Recognition of a strand surface on GldH by a nanobody

A protein surface that mixes hydrophobic and charged side chains poses a problem for a binder, which must cover the former without stripping water from the latter and leaving them unpaired. The site studied here, on the gliding motility lipoprotein GldH from Bacteroidota, set valine, isoleucine and glycine among charged residues on a group of strands and their adjoining loops. All structures and effects on binding described here, however plausible, were predicted and not measured.

The target sequence was: MRVAYSFILISFLLVSCEEEIGKLDLTQKKSGEISFDLEKHREVKIWTNIDVEYKEKPLFVFDFEFYKGKEFLLKGGTDPLVTTNNKDESVTTKDGITHWKFYGKLDGNFIPKTDGNYTFKVAFIKNNLPDLKINKAEVVFVK

The starting nanobody was: QVQLQESGGGLVQPGGSLRLSCAASGTDSSLYAMGWYRQAPGKERELVASIFGRGRTSYAESVEGRFTISRDNVKNTLYLQMNSLKPEDTAMYYCRDRDFDSWGQGTQVTVSS

Co-folded model of the target and the binder:
Amino acid sequence: MRVAYSFILISFLLVSCEEEIGKLDLTQKKSGEISFDLEKHREVKIWTNIDVEYKEKPLFVFDFEFYKGKEFLLKGGTDPLVTTNNKDESVTTKDGITHWKFYGKLDGNFIPKTDGNYTFKVAFIKNNLPDLKINKAEVVFVK
Amino acid sequence: QVQLQESGGGLVQPGGSLRLSCAASGTDSSLYAMGWYRQAPGKERELVASIFGRGRTSYAESVEGRFTISRDNVKNTLYLQMNSLKPEDTAMYYCRDRDFDSWGQGTQVTVSS
């Protein structure tokens, strides 16, 4: 009877866990504001939770302003319906109504240059469509 | 603060074209106009086109393929090229900065058969 010994190479896998640090629920609001204590050089990624029903695809804009304390740092916008790395995505169409939901990464990021308290102001801008139903529109901050 | 001035509207037949301009000025004259809105009589003001920091554009479905938003950062000017105009495009057109309370006077577009 041959006994074969195999070398088991145990690799330490570095598990990179992205942490949700906060969210803004803009489903029923035109804007929101949230603040975090952030660390120098630790990137903040921005994701969105979308759940919408429509006949005509809406045009959405998330418009961001970034502050440290009262100091304005930068601003920018993105289309929350144009995302990458989408998760939990479902698209169904019934009787001309499209129901689309997903969790997706917004274009852009934020990298603090100094430790401190940062404020993110977000405005939700959209066209008005008679058959548009917004079940969820959230901005999710991840580091 | 940024001041916005729309121009280029007019009367045009269906199928015609217009080019709208939105000039930004003020003591801090960075262009933050990020979109074009329109308001037809008796309706709320609605967003029809947006341009983002890297030049990516997005459109309302009703104008996609017909309208083109663009920006000239040297001139601090936002443009809306409007082709294949339809009567339902008749509205007052506004550009918008990031501050919702900063609207210009608008420019009227009338598409009449």
């Amino acid at each position: 009877m041959r006994v074969a010994y195999s070398f088991i190479l145990i690799s330490f896998l570095l598990v990179s866990c992205e942490e949700e640090i906060g969210k803004l629920d803009l489903t029923q609001k035109k804007s929101g504001e949230i603040s975090f204590d952030l660390e120098k050089h630790r990137e903040v990624k921005i994701w969105t939770n979308i759940d919408v029903e429509y006949k005509e695809k809406p045009l959405f804009v998330f418009d961001f302003e970034f502050y440290k304390g009262k100091e304005f740092l930068l601003k920018g916008g993105t289309d929350p319906l144009v995302t990458t790395n989408n998760k939990d995505e479902s698209v169904t169409t019934k009787d001309g109504i499209t129901h689309w939901k997903f969790y997706g990464k917004l274009d852009g990021n934020f990298i603090p240059k100094t430790d401190g308290n940062y404020t993110f102001k977000v405005a939700f801008i959209k066209n008005n469509l008679p058959d548009l139903k917004i079940n969820k529109a959230e901005v999710v901050f991840v580091k | 603060q940024v001041q916005l001035q729309e121009s280029g509207g007019g009367l045009v037949q269906p199928g015609g074209s217009l080019r709208l301009s939105c000039a930004a000025s003020g003591t801090d004259s960075s262009l933050y106009a990020m979109g074009w809105y329109r308001q037809a009589p008796g309706k709320e003001r609605e967003l029809v086109a947006s341009i983002f920091g890297r030049g990516r554009t997005s459109y309302a479905e009703s104008v996609e393929g017909r309208f083109t938003i663009s920006r000239d950062n040297v001139k601090n000017t936002l443009y809306l090229q409007m082709n294949s105009l339809k009567p339902e495009d008749t509205a007052m057109y506004y550009c918008r900065d990031r501050d919702f309370d900063s609207w210009g006077q608008g420019t009227q577009v009338t598409v009449s058969s």

Numbering runs sequentially along each chain and follows no antibody scheme. The nanobody initially placed CDR2 against target residues Val61, Gly77 to Asp79 and Asp107, CDR3 against Asp63, Glu65, Lys75 and Ile125, and CDR1 against Lys75. Its framework reached target loop residues including Leu59 and Asn127. Each mutant was made from the running best and compared with it.

The CDR3 substitution R98K brought a predicted loss. Arg98 had lain against target Asp63, Glu65 and Lys75, forming a salt bridge with Glu65. Lysine kept the charge but lacked the broad guanidinium group, which may have mattered, although the mutant could not be placed reliably.

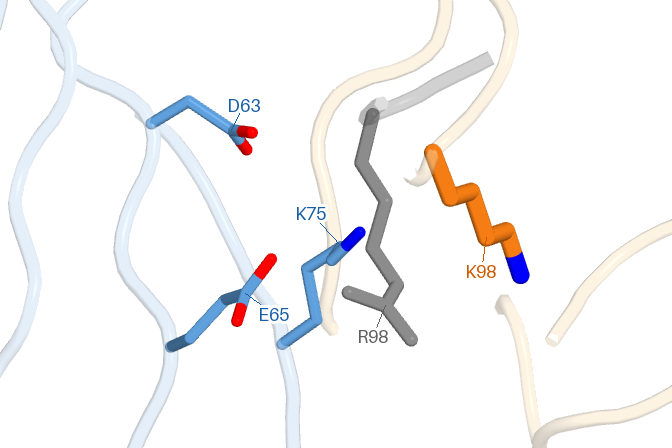
R98K is shown near target Asp63, Glu65 and Lys75, with the old side chain gray, the new one orange and target residues blue. Here and below, any dashes link polar atoms that lie close in one sampled model; only those that persist from model to model count as bonds in the text.

F100H, also in CDR3, ranked better and became the running best. Phe100 had rested on target Ile125, whereas the more polar histidine made no consistent contact, so local contacts did not explain the gain. In this design, binder Arg98 lay on Asp63 and Ile125, and Arg54 paired with target Asp107.

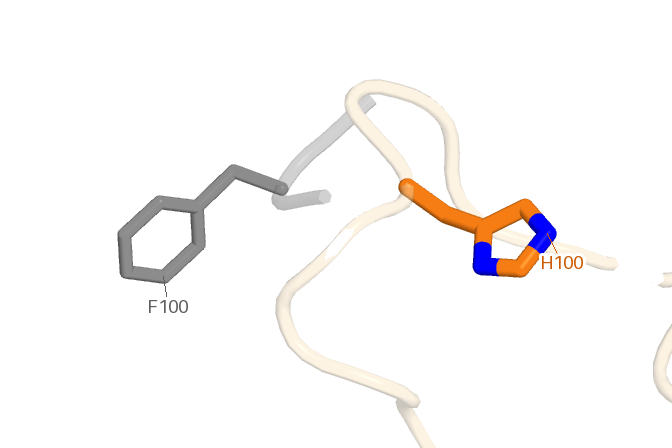
F100H is shown with the old binder laid onto the new pose and no target residue close enough to draw.

With S58A in CDR2, predicted affinity decreased sharply. Ser58 had touched target Asp79 and hydrogen-bonded to it. Alanine has no hydroxyl to offer, a plausible cost in this background, but its pose was uncertain.

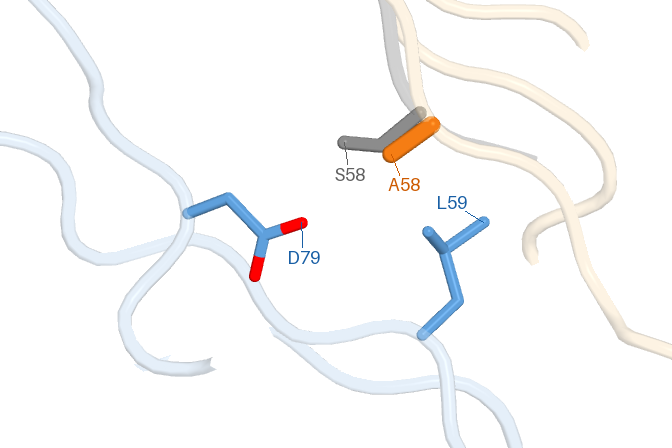
S58A is shown beside target Leu59 and Asp79.

R54S in CDR2 produced a large predicted loss. The salt bridge from Arg54 to target Asp107 gave way to a glancing serine contact, suggesting that this carboxylate favored a long, cationic partner. Binder Asp99 also lost its salt bridge to Lys75, against which Arg98 now settled.

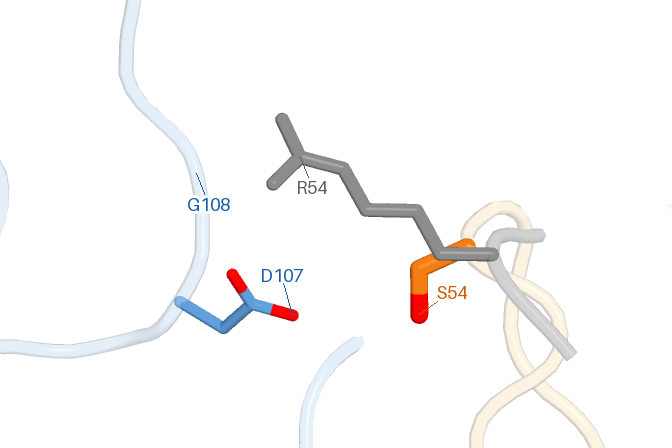
R54S is shown near target Asp107 and Gly108.

The F52Y mutant ranked far worse. Phe52, in CDR2, had covered target Val61, Gly77, Thr78 and Asp79, where the glycine's lack of a side chain left room for a flat ring. An added hydroxyl may have been hard to accommodate, though no dependable pose showed this.

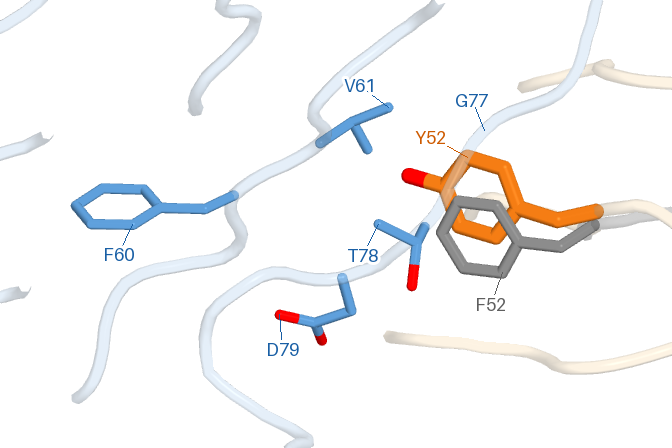
F52Y is laid onto the earlier pose beside target Phe60, Val61 and Gly77 to Asp79.

Combining F52W and Y59F in CDR2 with D97E in CDR3 also gave a large predicted loss, and an uncertain placement. Binder Tyr59 had only grazed target Leu59, and Asp97 had no steady partner. The bulkier ring at position 52 was therefore the likeliest cause, but its effect was not isolated.

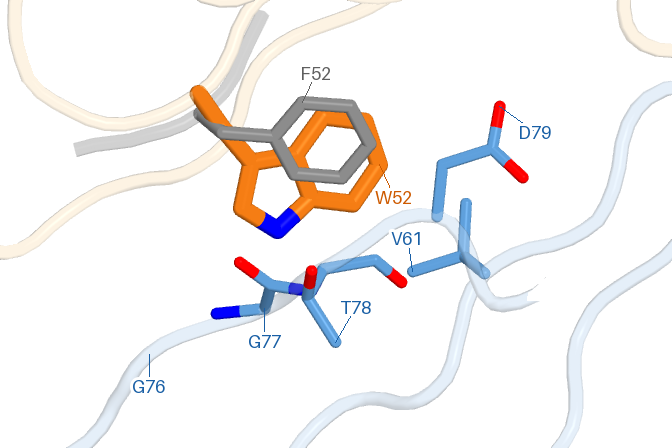
F52W is shown against target Val61 and Gly76 to Asp79.

Y59K ranked worse. Lysine, like tyrosine, only brushed target Leu59, while binder Arg56 gained contact with Asp107. Neither observation accounted for the loss.

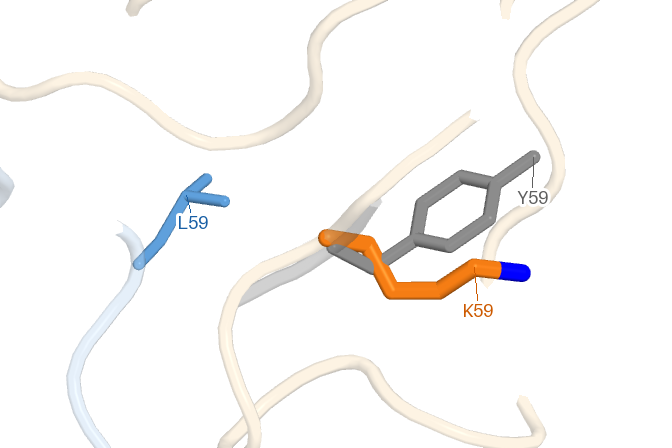
Y59K is shown next to target Leu59.

Predicted affinity fell steeply with F52L, for which no reliable pose emerged. Leucine remained hydrophobic, but its branched side chain presumably could not cover the surface from target Val61 to Asp79 as the phenyl ring had.

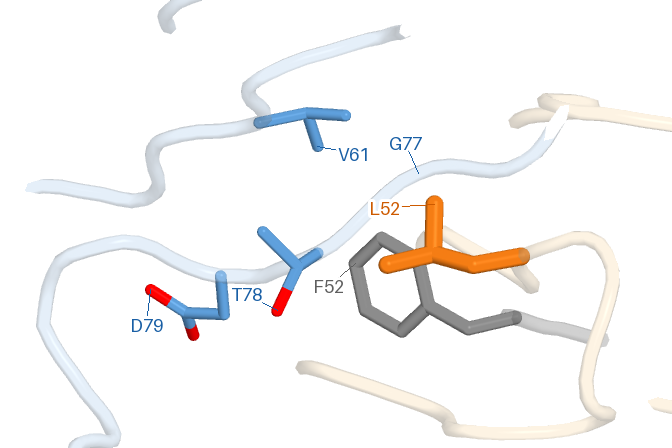
F52L is shown against target Val61, Gly77, Thr78 and Asp79.

A mutant carrying Y32A in CDR1, together with R54A and Y59I, ranked far worse and had no well-defined pose. It gave up the ring that lay on target Lys75 and the arginine that paired with Asp107, and altered a marginal contact with Leu59. The result echoed R54S, although any of the substitutions could have contributed.

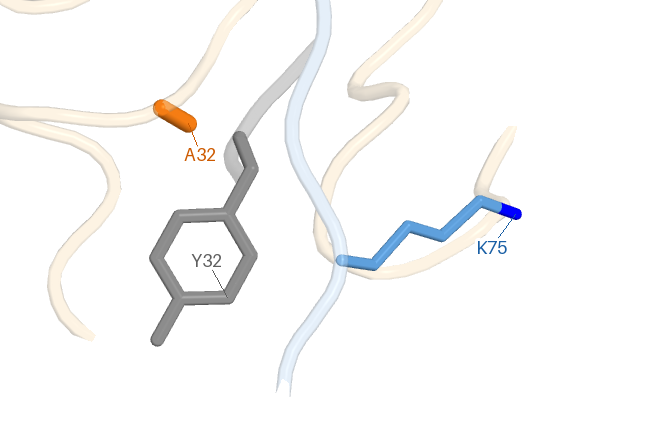
Y32A is shown beside target Lys75.

Together, F52W, R56S and R98I caused a large predicted loss. They replaced the phenyl ring over target Val61 and Gly77, the CDR2 arginine on Val82, and the CDR3 arginine on Asp63 and Ile125. With the complex poorly determined, their effects could not be separated.

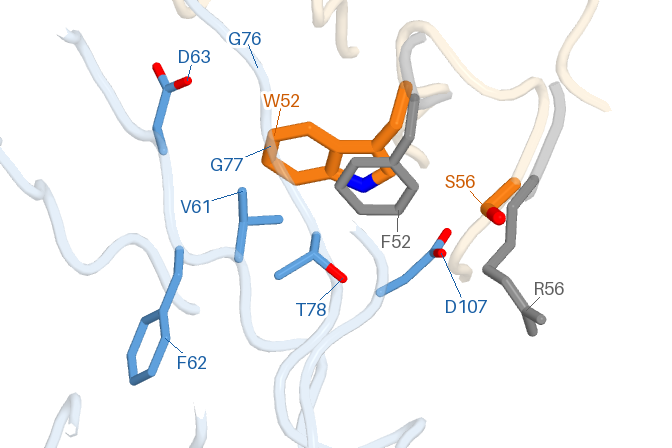
F52W and R56S are laid onto the earlier pose near target Val61 to Asp63, Gly76 to Thr78 and Asp107.

S58Y ranked far worse. A large phenol replaced the small serine that hydrogen-bonded to target Asp79. Crowding was a reasonable explanation, but the model was too uncertain to confirm it.

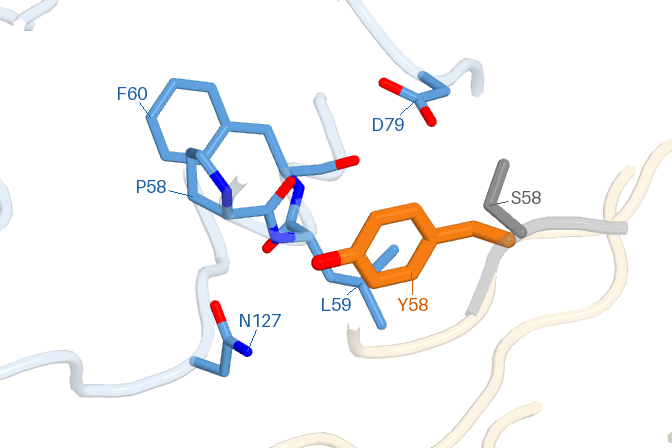
S58Y is laid onto the earlier pose among target Pro58, Leu59, Phe60, Asp79 and Asn127.

The CDR3 pair R98F and D99G yielded a predicted gain and was carried forward. Phe98 retained the arginine's contacts with target Asp63 and Ile125 and added Val61. Gly99 surrendered the aspartate's salt bridge to Lys75, only skimming that residue, Asp63 and Glu65, and framework Glu61 lost a hydrogen bond to the backbone of target Lys57. Better hydrophobic coverage may have outweighed these losses, though the glycine's flexibility could also have helped.

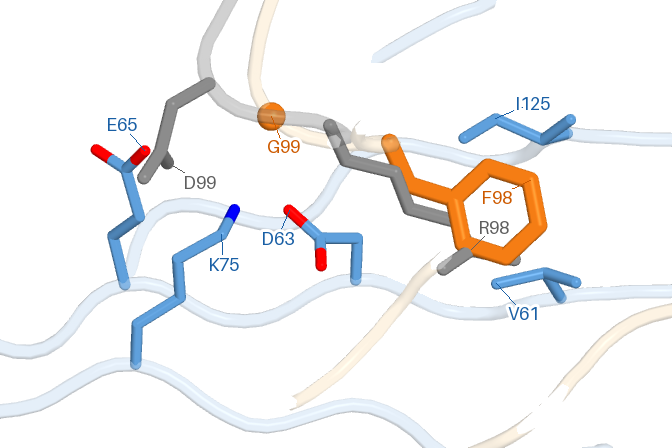
R98F and D99G are shown with target Val61, Asp63, Glu65, Lys75 and Ile125.

S58T led to a steep decrease in predicted affinity. Threonine still touched target Asp79 but no longer hydrogen-bonded to it, perhaps because its methyl group turned the hydroxyl away. A new backbone hydrogen bond from binder Gly99 to Asp63 evidently did not compensate.

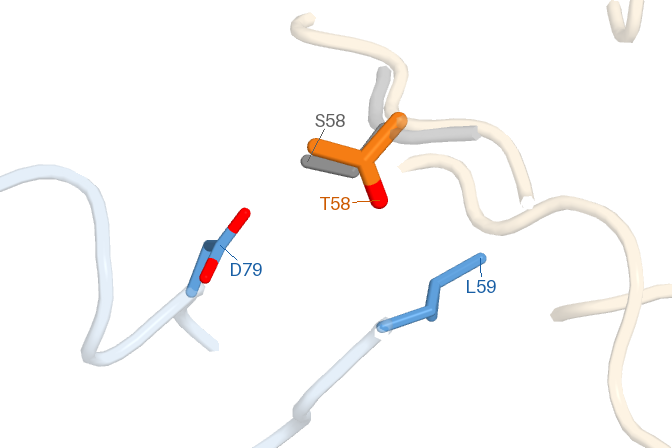
S58T is shown beside target Leu59 and Asp79.

F52L combined with Y59R ranked far worse. Leu52 kept target Gly77, Thr78 and Asp79 but lost Val61, while Arg59 remained as peripheral to target Leu59 as tyrosine had been. This agreed with F52L alone and suggested that reaching Val61 mattered.

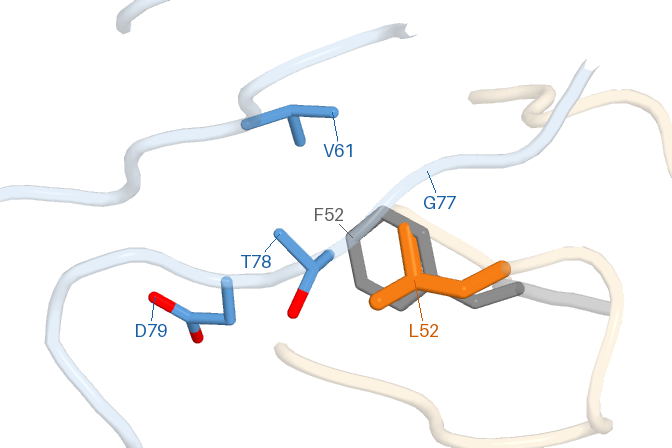
F52L is shown over target Val61 and Gly77 to Asp79.

Predicted affinity increased with Y32L, S58A and Y59L, and all three entered the running best. Leu32 packed against target Lys75, which Tyr32 by then only grazed. Ala58 lost the hydrogen bond to Asp79, and both it and binder Leu59 lightly touched target Leu59. Elsewhere, binder Ala33 met Gly77, and the Phe98 backbone hydrogen-bonded to Lys75. No single substitution could be credited, but the earlier cost of S58A evidently depended on context or was outweighed here.

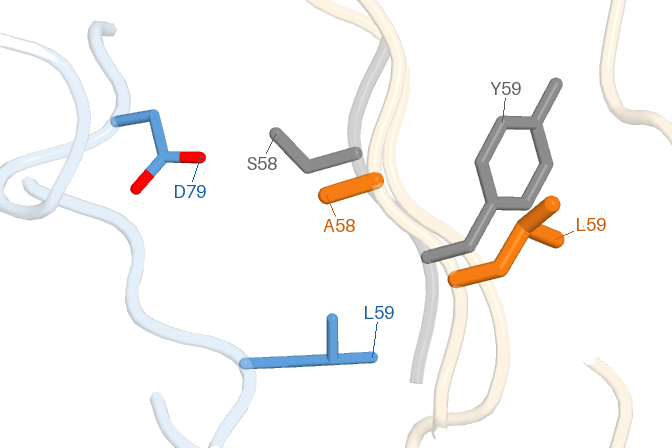
S58A and Y59L are shown near target Leu59 and Asp79.

L31T in CDR1 gave a predicted gain and was retained. Leucine had skimmed target Lys75 and Gly76, and threonine did likewise while also brushing Gly77. A smaller, polar residue may have suited this edge, but such faint contacts explained little.

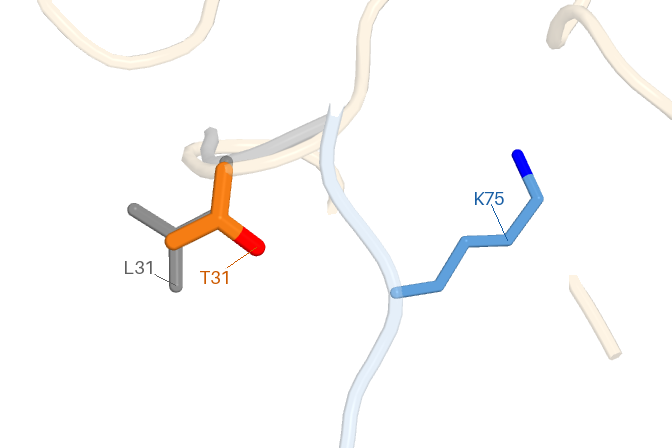
L31T is shown near target Lys75.

The double mutant R54G and R56Y ranked worse. Tyr56 kept the arginine's contact with target Val82 and added Asp79, but Gly54 had no steady partner. As with R54S, the loss was consistent with breaking the salt bridge to Asp107, although the tyrosine's share was unknown.

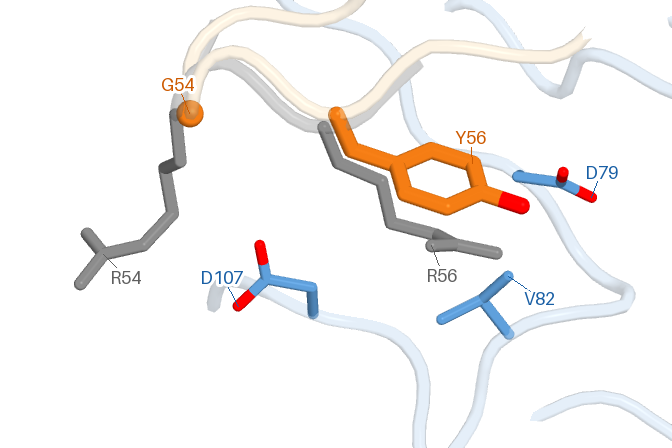
R54G and R56Y are shown with target Asp79, Val82 and Asp107.

The best design overall carried L31T, Y32L, S58A, Y59L, R98F, D99G and F100H. It ranked far better than the starting nanobody, and its interface was modelled with confidence.

Its sequence was: QVQLQESGGGLVQPGGSLRLSCAASGTDSSTLAMGWYRQAPGKERELVASIFGRGRTALAESVEGRFTISRDNVKNTLYLQMNSLKPEDTAMYYCRDFGHDSWGQGTQVTVSS

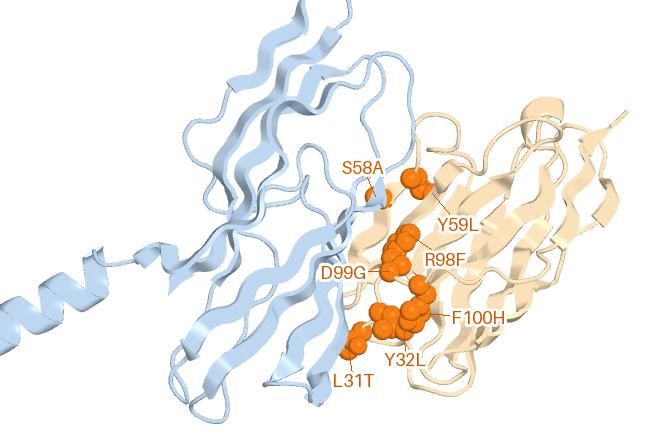
The final complex is shown with the target pale blue, the binder pale orange and the side chains that differ from the start as orange spheres.

The predictions favored hydrophobic coverage of the strands, with charge pairing nearby. Binder position 52 needed phenylalanine across target Val61 and Gly77 to Asp79, and the best design placed another at position 98 over Val61, Asp63 and Ile125. Arginine was preferred at position 54, opposite Asp107. Target Lys75 was met by binder Leu32, the backbone of Phe98 and a salt bridge from Asp97. Binder Ala33 on Gly77, Arg56 on Val82, Leu47 on Leu59 and Asn127, and Glu61 on Glu56 completed the interface.

The predictions argued against tyrosine, leucine and probably tryptophan at position 52, against shortening Arg54, and against lysine at positions 59 or 98. Position 58 favored a small residue, either serine or, alongside Leu32 and Leu59, alanine, with threonine and tyrosine best avoided.